Designing a nanobody against a PadR domain from Gemmatimonadaceae

The surface covered by the nanobody consisted of two strands, the arginine-rich loop between them and a neighbouring helical patch. It belonged to the N-terminal domain of a PadR transcription regulator from Gemmatimonadaceae. All structures and binding effects here were model predictions, and experiments might show something different.

Target sequence: MPNTANELQEPAEYLPLSPQDFQVLMVLFDQPLHGYGIVKAASDGSSKPVLDLGSLYRIISRLIKRGLIQAAPVEQPSSKRQRRYYRATDLGKRVARAEAVRLRELLRSKQAELLWEKP

Starting nanobody: QVQLVESGGGLVQAGGSLRLSCTASGRTFSGGVTAWFRQAPGKERDRVSAISADGGSTWYHDSVKGRFTISRDNAKNTVYLQMNSLKPEDTAVYYCAADVVDELSDEVYYDYWGQGTQVTVSS

Computed backbone of the complex, before any changes:
């Protein structure tokens, strides 16, 4: 039987994500991070950064309003200033997975195969 | 814009239990952390437990782990602290506080506080 709540929260309604929204959601997928940590994690494995602190908090605000991330209470060293950490919500994780599938299928297309060929 | 009202405090014998409630009214903001703090006479206010807006993440100070449980009922805009196996050291004024996520800063700000509810644990 269909679940009415799932119909109101379908991940496809959130797609496509902007590259920056998807990047933030990906780095928060399995761990909470504060803002600086998000930028750092997004830089790993890429020679061309997509994300900077100047735009980060607008992205965070948008993702919170959409219910895809939220603030999380985490253990932090008591000797340091307490930082706000963020994590993906259950909906955010479902949306991240759906976007990853969408992009994977796009990149498996015959048109995309031509892009990997050397000139 | 958010008002927080605590209830459920009182006098209890060591080993007993209490459940504190924190009800939010006015404009509520989802996405931020709600926390319980406590302050004993002559001591600083300390965070005891905290919960995310959807209830999916919780945190407990080591001194209360296994004895206290934080939960929430978002239909009622209420956060609870179930306190079991109470000790005289748990005697304090307990405060509910809410962090409203500020898009300009990473710093945790508990912008809204209740008036507090007294918990007294007698030996």
């Amino acid at each position: 039987m269909p679940n009415t709540a799932n119909e109101l929260q379908e991940p496809a309604e959130y797609l496509p994500l902007s590259p920056q929204d998807f990047q933030v959601l990906m780095v928060l997928f399995d761990q909470p991070l504060h803002g600086y940590g998000i930028v750092k994690a997004a830089s790993d494995g890429s020679s061309k950064p997509v994300l900077d602190l100047g735009s980060l908090y607008r992205i965070i605000s948008r993702l919170i309003k959409r219910g895809l991330i939220q603030a999380a209470p985490v253990e932090q060293p008591s000797s340091k200033r307490q930082r706000r950490y963020y994590r993906a919500t259950d909906l955010g994780k479902r949306v991240a997975r759906a976007e990853a599938v969408r992009l994977r299928e796009l990149l498996r297309s015959k048109q995309a195969e031509l892009l990997w060929e050397k000139p | 814009q958010v008002q927080l009202v605590e209830s459920g405090g009182g006098l209890v014998q060591a080993g007993g239990s209490l459940r504190l409630s924190c009800t939010a009214s006015g404009r509520t903001f989802s996405g931020g952390v709600t926390a319980w703090f406590r302050q004993a006479p002559g001591k600083e206010r300390d965070r005891v437990s905290a919960i995310s807006a959807d209830g999916g993440s919780t945190w407990y100070h080591d001194s209360v782990k296994g004895r206290f449980t934080i939960s929430r009922d978002n239909a009622k805009n209420t956060v609870y602290l179930q306190m079991n196996s109470l000790k005289p050291e748990d005697t304090a004024v307990y405060y509910c506080a809410a962090d409203v996520v500020d898009e300009l800063s990473d710093e945790v700000y508990y912008d809204y506080w209740g008036q507090g509810t007294q918990v007294t644990v007698s030996s």

Numbering ran sequentially along each chain rather than following an antibody scheme. Each variant was made from the running best and compared with it, and all substitutions were in the binder.

The first variant put asparagine in place of Ser52, tyrosine in place of Ser57 and leucine in place of Ser105. Both CDR2 serines had hydrogen-bonded to the target's Arg87, and the backbone of Ser105 in CDR3 to its Arg84. Per the model, the combination probably lowered affinity sharply. No reliable pose emerged, and no single substitution could be blamed.

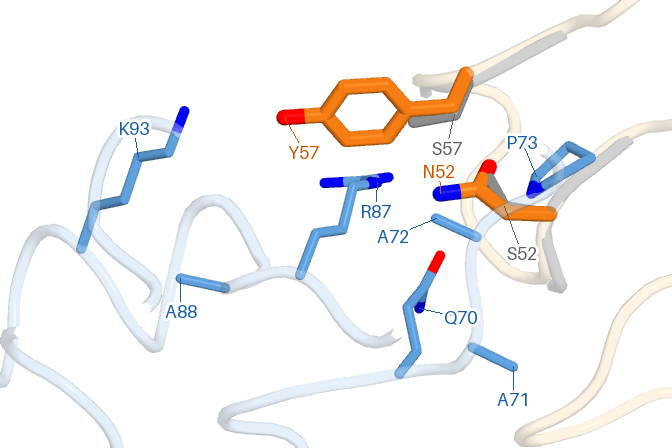
Asn52 and Tyr57 overlaid on the earlier pose near target Gln70, Pro73 and Arg87, with old side chains gray, new ones orange and target residues blue. The close-ups each come from a single predicted structure, whose polar contacts are dashed; the text counts only contacts that most of the models share.

Next came phenylalanine alone in place of Ser57, which had also rested against the target's Pro73. For this variant, the predicted strength of binding grew. The ring lay against the target's Gln70, Ala72 and Arg87, suggesting that covering this patch was worth more than serine's hydrogen bond. Phe57 was carried forward.

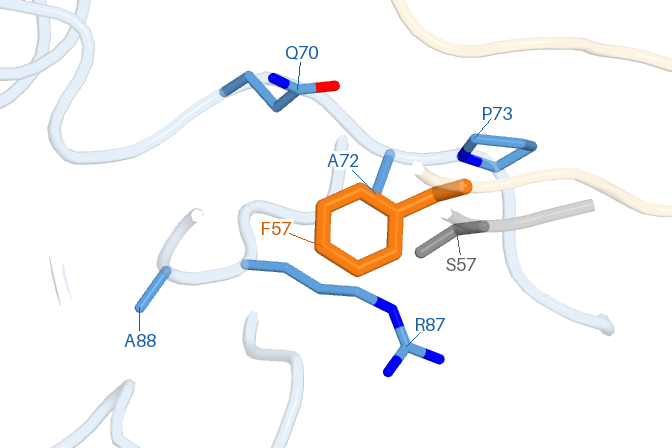
Phenylalanine in place of Ser57, beside target Gln70, Ala72 and Arg87.

Tyrosine in place of Gly56 was paired with glutamine in place of Val108. The CDR2 glycine had only grazed the target's Gln70, while the CDR3 valine lay along its Gln82, Arg83 and Arg84. The modelled complex bound far less tightly than the running best. Its pose was uncertain, though losing glycine's backbone freedom may have strained CDR2.

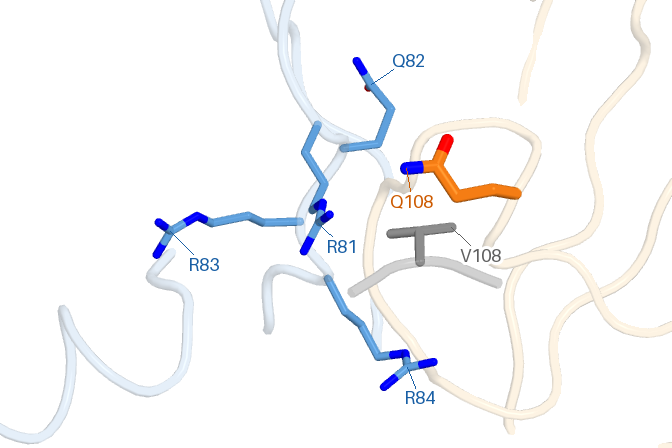
Gln108 overlaid on the earlier pose, near target Gln82, Arg83 and Arg84.

Another variant had leucine in place of Val33, isoleucine in place of Val101 and glutamate in place of Val108. These valines had touched, respectively, the target's Ala71 to Pro73, Arg84, and Gln82 to Arg84. With these substitutions, predicted binding was comparable, and the running best stood. Leu33 kept the same partners, Ile101 also reached the target's Ile64, and Glu108 gave up contact with Arg83 but retained a backbone hydrogen bond to Gln82. Small gains and losses may have cancelled.

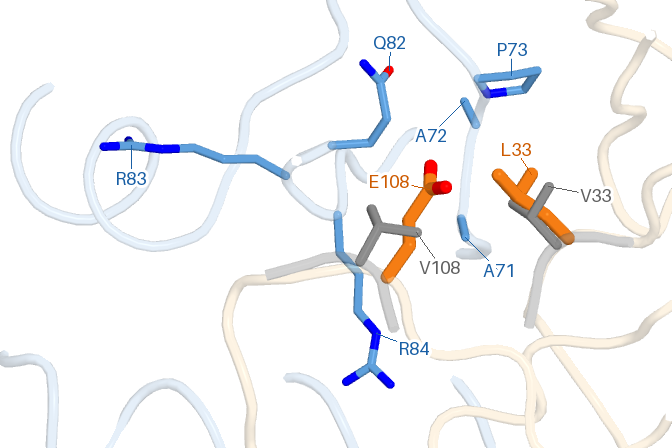
Leu33 and Glu108 with target Ala71 to Pro73 and Gln82 to Arg84.

Glutamate in place of Val108 then accompanied serine in place of Asp99 and aspartate in place of Ser105. All three old residues had met the target's Arg84, Asp99 through a salt bridge. The model indicated that affinity probably fell steeply, and it gave no dependable pose. Since Glu108 had been tolerated before, the missing salt bridge or the new charge at binder position 105 seemed likelier causes.

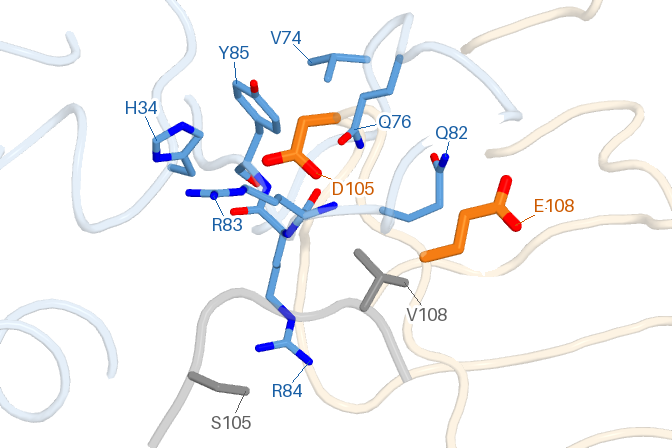
Asp105 and Glu108 overlaid on the earlier pose, near target His34 and Gln82 to Arg84.

Glycine in place of Ala50 was tried with isoleucine in place of Val101. The CDR2 alanine had sat against the target's Pro73, and the valine against its Arg84. The computed strength of binding increased, and both substitutions were kept. Gly50 hardly reached the proline, Ile101 stayed on the arginine, and the binder's Leu104 picked up the target's Tyr57. A closer CDR3 fit was plausible, but neither substitution could be credited alone.

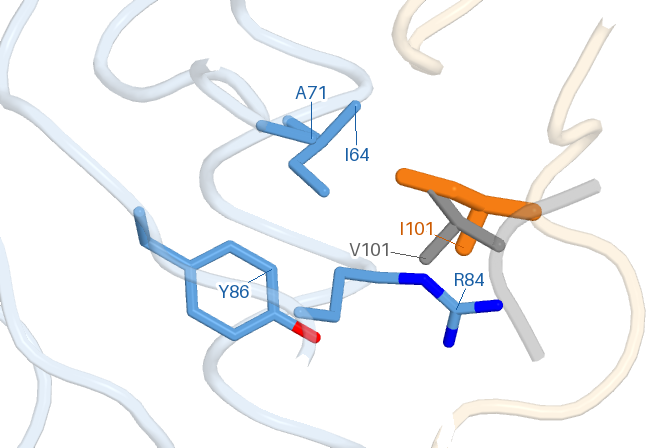
Isoleucine in place of Val101, near target Ile64, Arg84 and Tyr86.

Tyrosine was then put in place of Asp106. This CDR3 aspartate had hydrogen-bonded to the target's Tyr57 and the backbone of its Gly35 and Tyr36, and had formed a salt bridge with its Arg83. The complex was predicted to bind less tightly than the running best. The pose shifted, and the ring lay on the target's Leu53 and Tyr57 without those polar bonds. Nonpolar contact apparently could not replace a carboxylate suited to accepting hydrogen bonds from backbone amides.

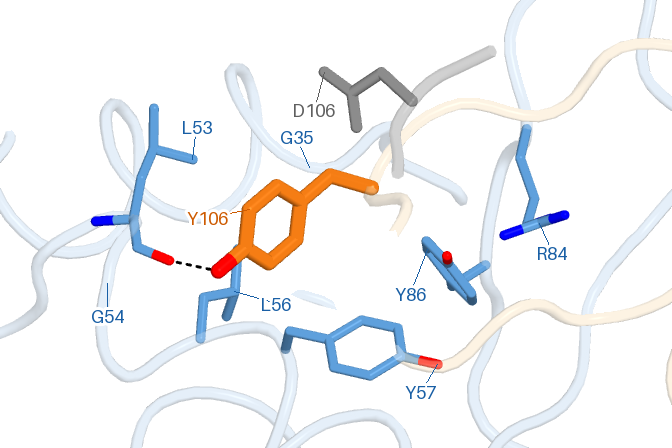
Tyrosine in place of Asp106, near target Gly35, Leu53 and Tyr57.

Asparagine in place of Asp54 came together with tryptophan in place of Ser105. The CDR2 aspartate had hydrogen-bonded to the target's Gln70, and the serine's backbone to its Arg84. With both made, binding was expected to be much poorer. No trustworthy pose was found, although tryptophan's bulk, close to the binder's Asp106, was a possible cause.

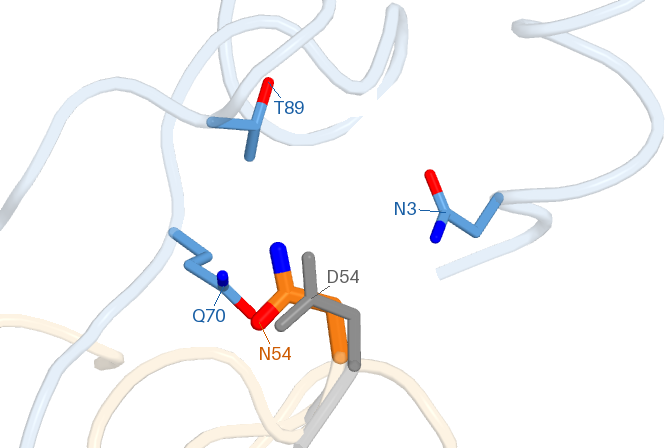
Asn54 overlaid on the earlier pose, near target Gln70 and Thr89.

Asparagine in place of Asp54 was also combined with arginine in place of Gly32 and isoleucine in place of Val33. In CDR1, the glycine had brushed the target's Ala71 and the valine had covered Ala71 to Pro73, while Asp54 held the target's Gln70. According to the model, this set probably boosted affinity, and it became the running best. Ile33 kept valine's partners, Asn54 retained a backbone hydrogen bond to the target's Gln70, and Arg32 scarcely touched its Arg84. The pose shifted, bringing the binder's Ile101 and Glu103 onto the target's Tyr57 and moving the backbone bond of binder Ser105 to target Arg83. This reseating may have explained the gain, which could not be assigned to one substitution.

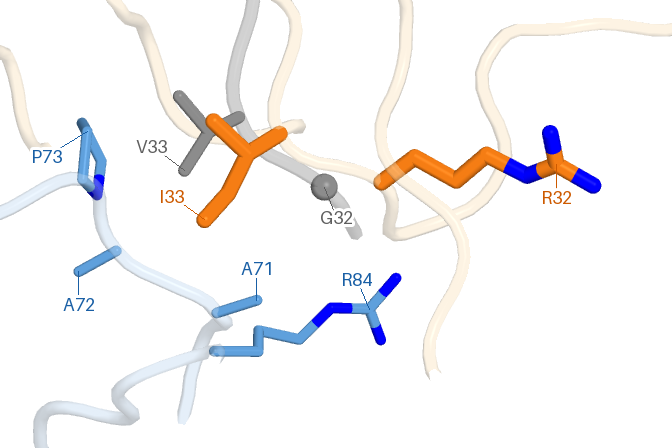
Arg32 and Ile33 with target Ala71, Ala72, Pro73 and Arg84.

The following variant carried phenylalanine in place of Ile33 and lysine in place of Glu103. The isoleucine had covered the target's Ala71 to Pro73, and the glutamate had leaned on its Tyr57. Predicted binding strength shrank greatly, with no well-defined pose. The ring may have been too large, or the lysine unwelcome near an arginine-rich surface.

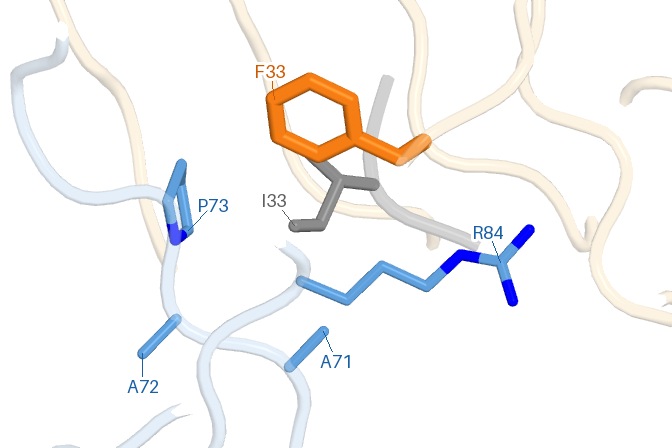
Phenylalanine in place of Ile33, near target Ala71, Ala72 and Pro73.

In CDR2, isoleucine in place of Phe57 was joined by leucine in place of Thr58. The ring had spanned the target's Gln70, Ala72, Arg87 and Thr89, whereas the threonine only skimmed its Pro73. The computed complex bound much less tightly than the running best. Ile57 traded the target's Thr89 for Pro73, Leu58 remained peripheral, and the binder's Asn54 lost its backbone hydrogen bond. A branched chain perhaps fitted worse than a flat ring, though these modest changes did not fully explain the drop.

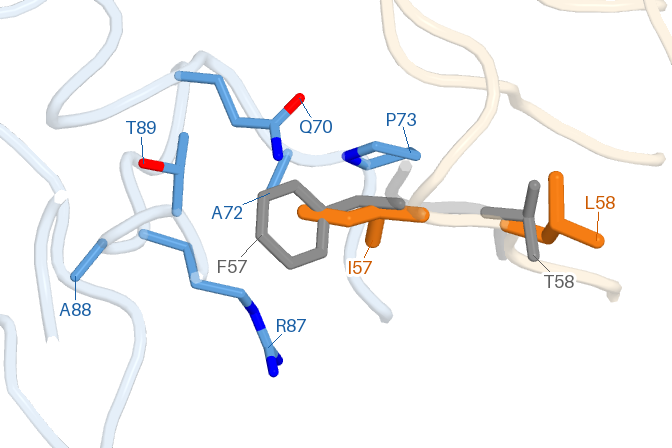
Ile57 and Leu58 near target Gln70, Pro73, Arg87 and Thr89.

Lysine in place of Phe57, alanine in place of Ser105 and arginine in place of Asp106 were made together. The ring had lain against the target's Arg87, and the serine's backbone had bonded to its Arg83. The aspartate had hydrogen-bonded to the target's His34, Gly35, Tyr36 and Tyr57. With this set, modelled binding was far poorer. The pose was unresolved, but positive charges plausibly suited neither an arginine neighbour nor a site that had held a carboxylate.

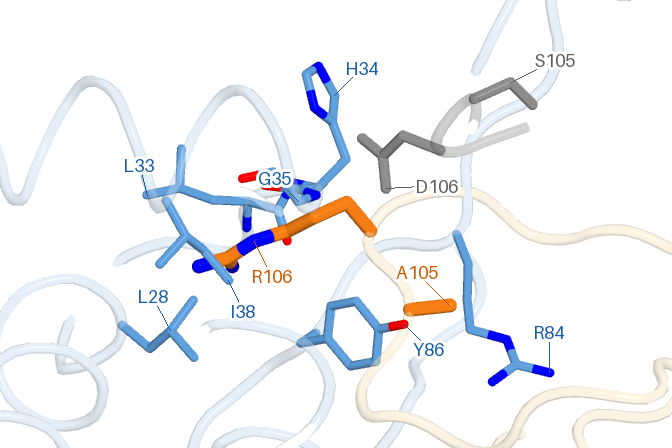
Ala105 and Arg106 overlaid on the earlier pose, near target His34, Gly35 and Arg84.

Methionine in place of Ile33 was paired with glycine in place of Ser52. The isoleucine had rested on the target's Ala71 to Pro73, while the serine by then made only glancing contact with its Gln70, Ala71 and Pro73. Per the model, the pair probably reduced affinity greatly. No credible pose resulted, and both residues may have added flexibility where a firm shape was useful.

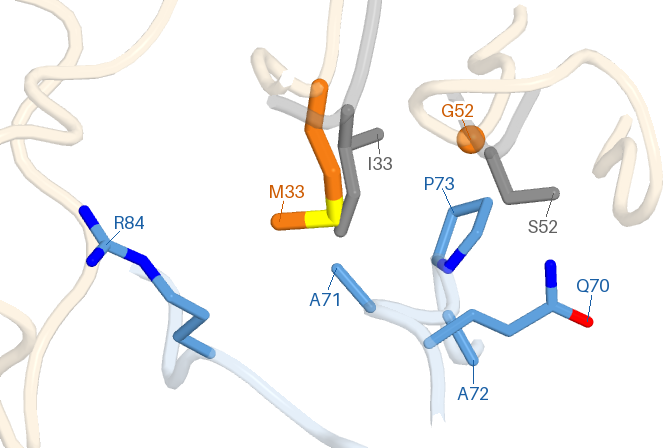
Met33 and Gly52 near target Gln70 to Pro73.

Histidine in place of Ser52 was tried with isoleucine in place of Phe57. The serine had sat at the edge of contact with the target's Gln70, and the ring had pressed on Gln70, Ala72, Arg87 and Thr89. For this variant, the expected strength of binding fell a long way. Ile57 had previously allowed a defined pose and this variant had none, hinting that histidine added crowding.

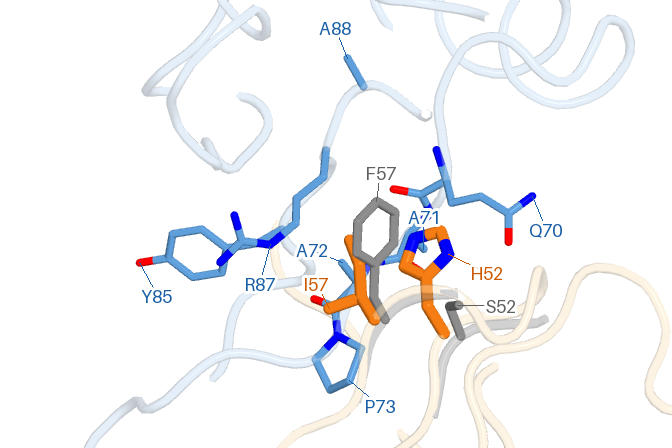
His52 and Ile57 overlaid on the earlier pose, near target Gln70, Ala72 and Arg87.

Leucine was tested alone in place of Ile51, a CDR2 residue that had hardly touched the target's Pro73. The complex was predicted to bind far less tightly than the running best, and the binder could not be placed reliably. Contacts did not explain this. Isoleucine at this position usually faces into the nanobody, so its shape may have supported CDR2.

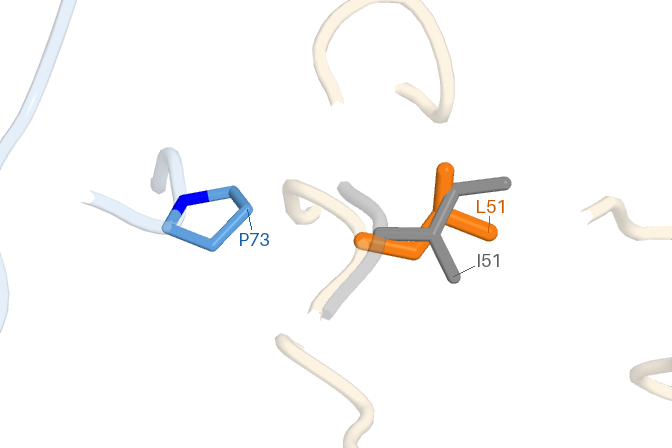
Leu51 overlaid on the earlier pose, near target Pro73.

Serine in place of Gly50 came with tryptophan in place of Asp106. The glycine had been just within reach of the target's Pro73, and the aspartate had bonded to its His34, Gly35, Tyr36 and Tyr57. With both made, predicted binding was much poorer. Ser50 touched the proline, and Trp106 lay against the target's Gly35, Leu53, Leu56, Tyr57 and Ile60 without aspartate's side-chain bonds. The pose shifted, and the binder's Ile33 left the target's Ala72 and Pro73. As with tyrosine, a ring seemed a poor exchange for the carboxylate, though Ser50 may have contributed.

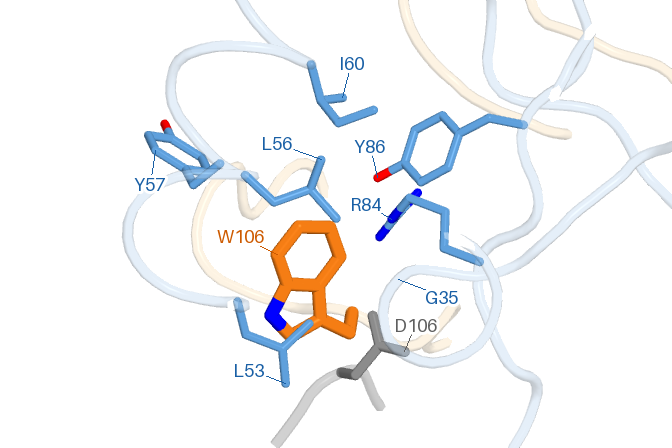
Tryptophan in place of Asp106, near target Leu53, Leu56, Tyr57 and Ile60.

Serine in place of Phe57 was combined with glutamate in place of Val108. The ring had covered the patch around the target's Arg87, and the valine had run along its Gln82 to Arg84. The model suggested that affinity probably dropped sharply, and it offered no firm pose. Loss of the ring was the likelier cause, since phenylalanine had outdone serine earlier and Glu108 had once been tolerated.

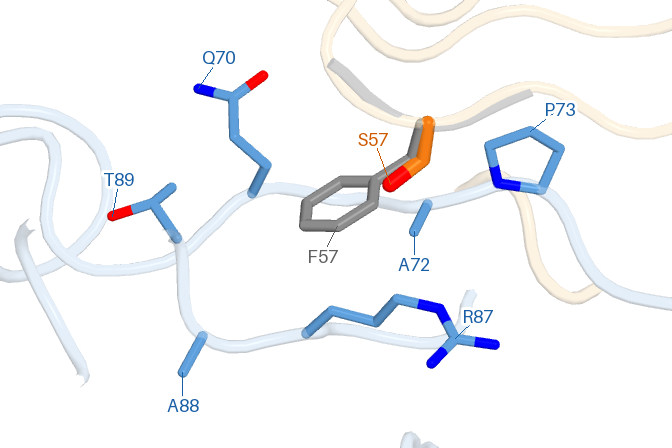
Ser57 overlaid on the earlier pose, near target Gln70, Ala72, Arg87 and Thr89.

The best design overall carried Arg32, Ile33, Gly50, Asn54, Phe57 and Ile101. It was predicted to bind far better than the starting nanobody, with a confidently modelled interface.

Final sequence: QVQLVESGGGLVQAGGSLRLSCTASGRTFSGRITAWFRQAPGKERDRVSGISANGGFTWYHDSVKGRFTISRDNAKNTVYLQMNSLKPEDTAVYYCAADVIDELSDEVYYDYWGQGTQVTVSS

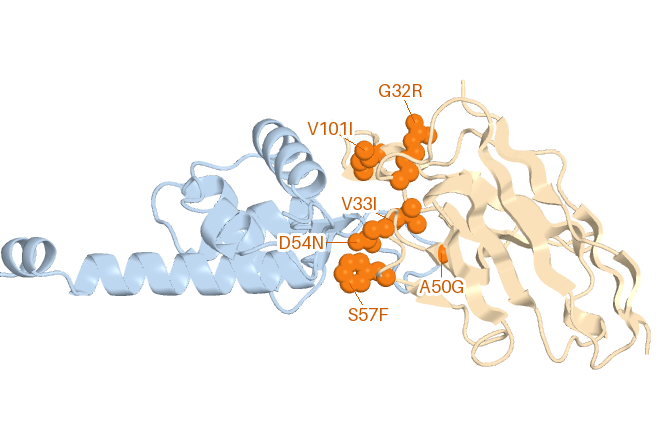
The final complex, target in pale blue and binder in pale orange, with side chains that differ from the start as orange spheres.

The predictions most clearly favored an aspartate at binder position 106, bonded to the target's His34 to Tyr36 and Tyr57, and a phenylalanine at binder position 57, lying over the target's Gln70, Ala72 and Arg87. They were also consistent with a branched aliphatic residue at 33 against the target's Ala71 to Pro73, and another at 101 against its Tyr57 and Arg84. In the best design, the binder's Asp99 and Glu107 paired with the target's Arg84 and Arg81, Val108 followed that loop, and Trp59 covered the target's Pro73 to Glu75. Glu107 and Trp59 were never varied.

The predictions argued against rings at binder position 106 and against leucine in place of Ile51. Variants that replaced Ser52, Ser105 or Phe57, or put positive charge into CDR3, also fared badly, although each carried other substitutions that may have shared the blame.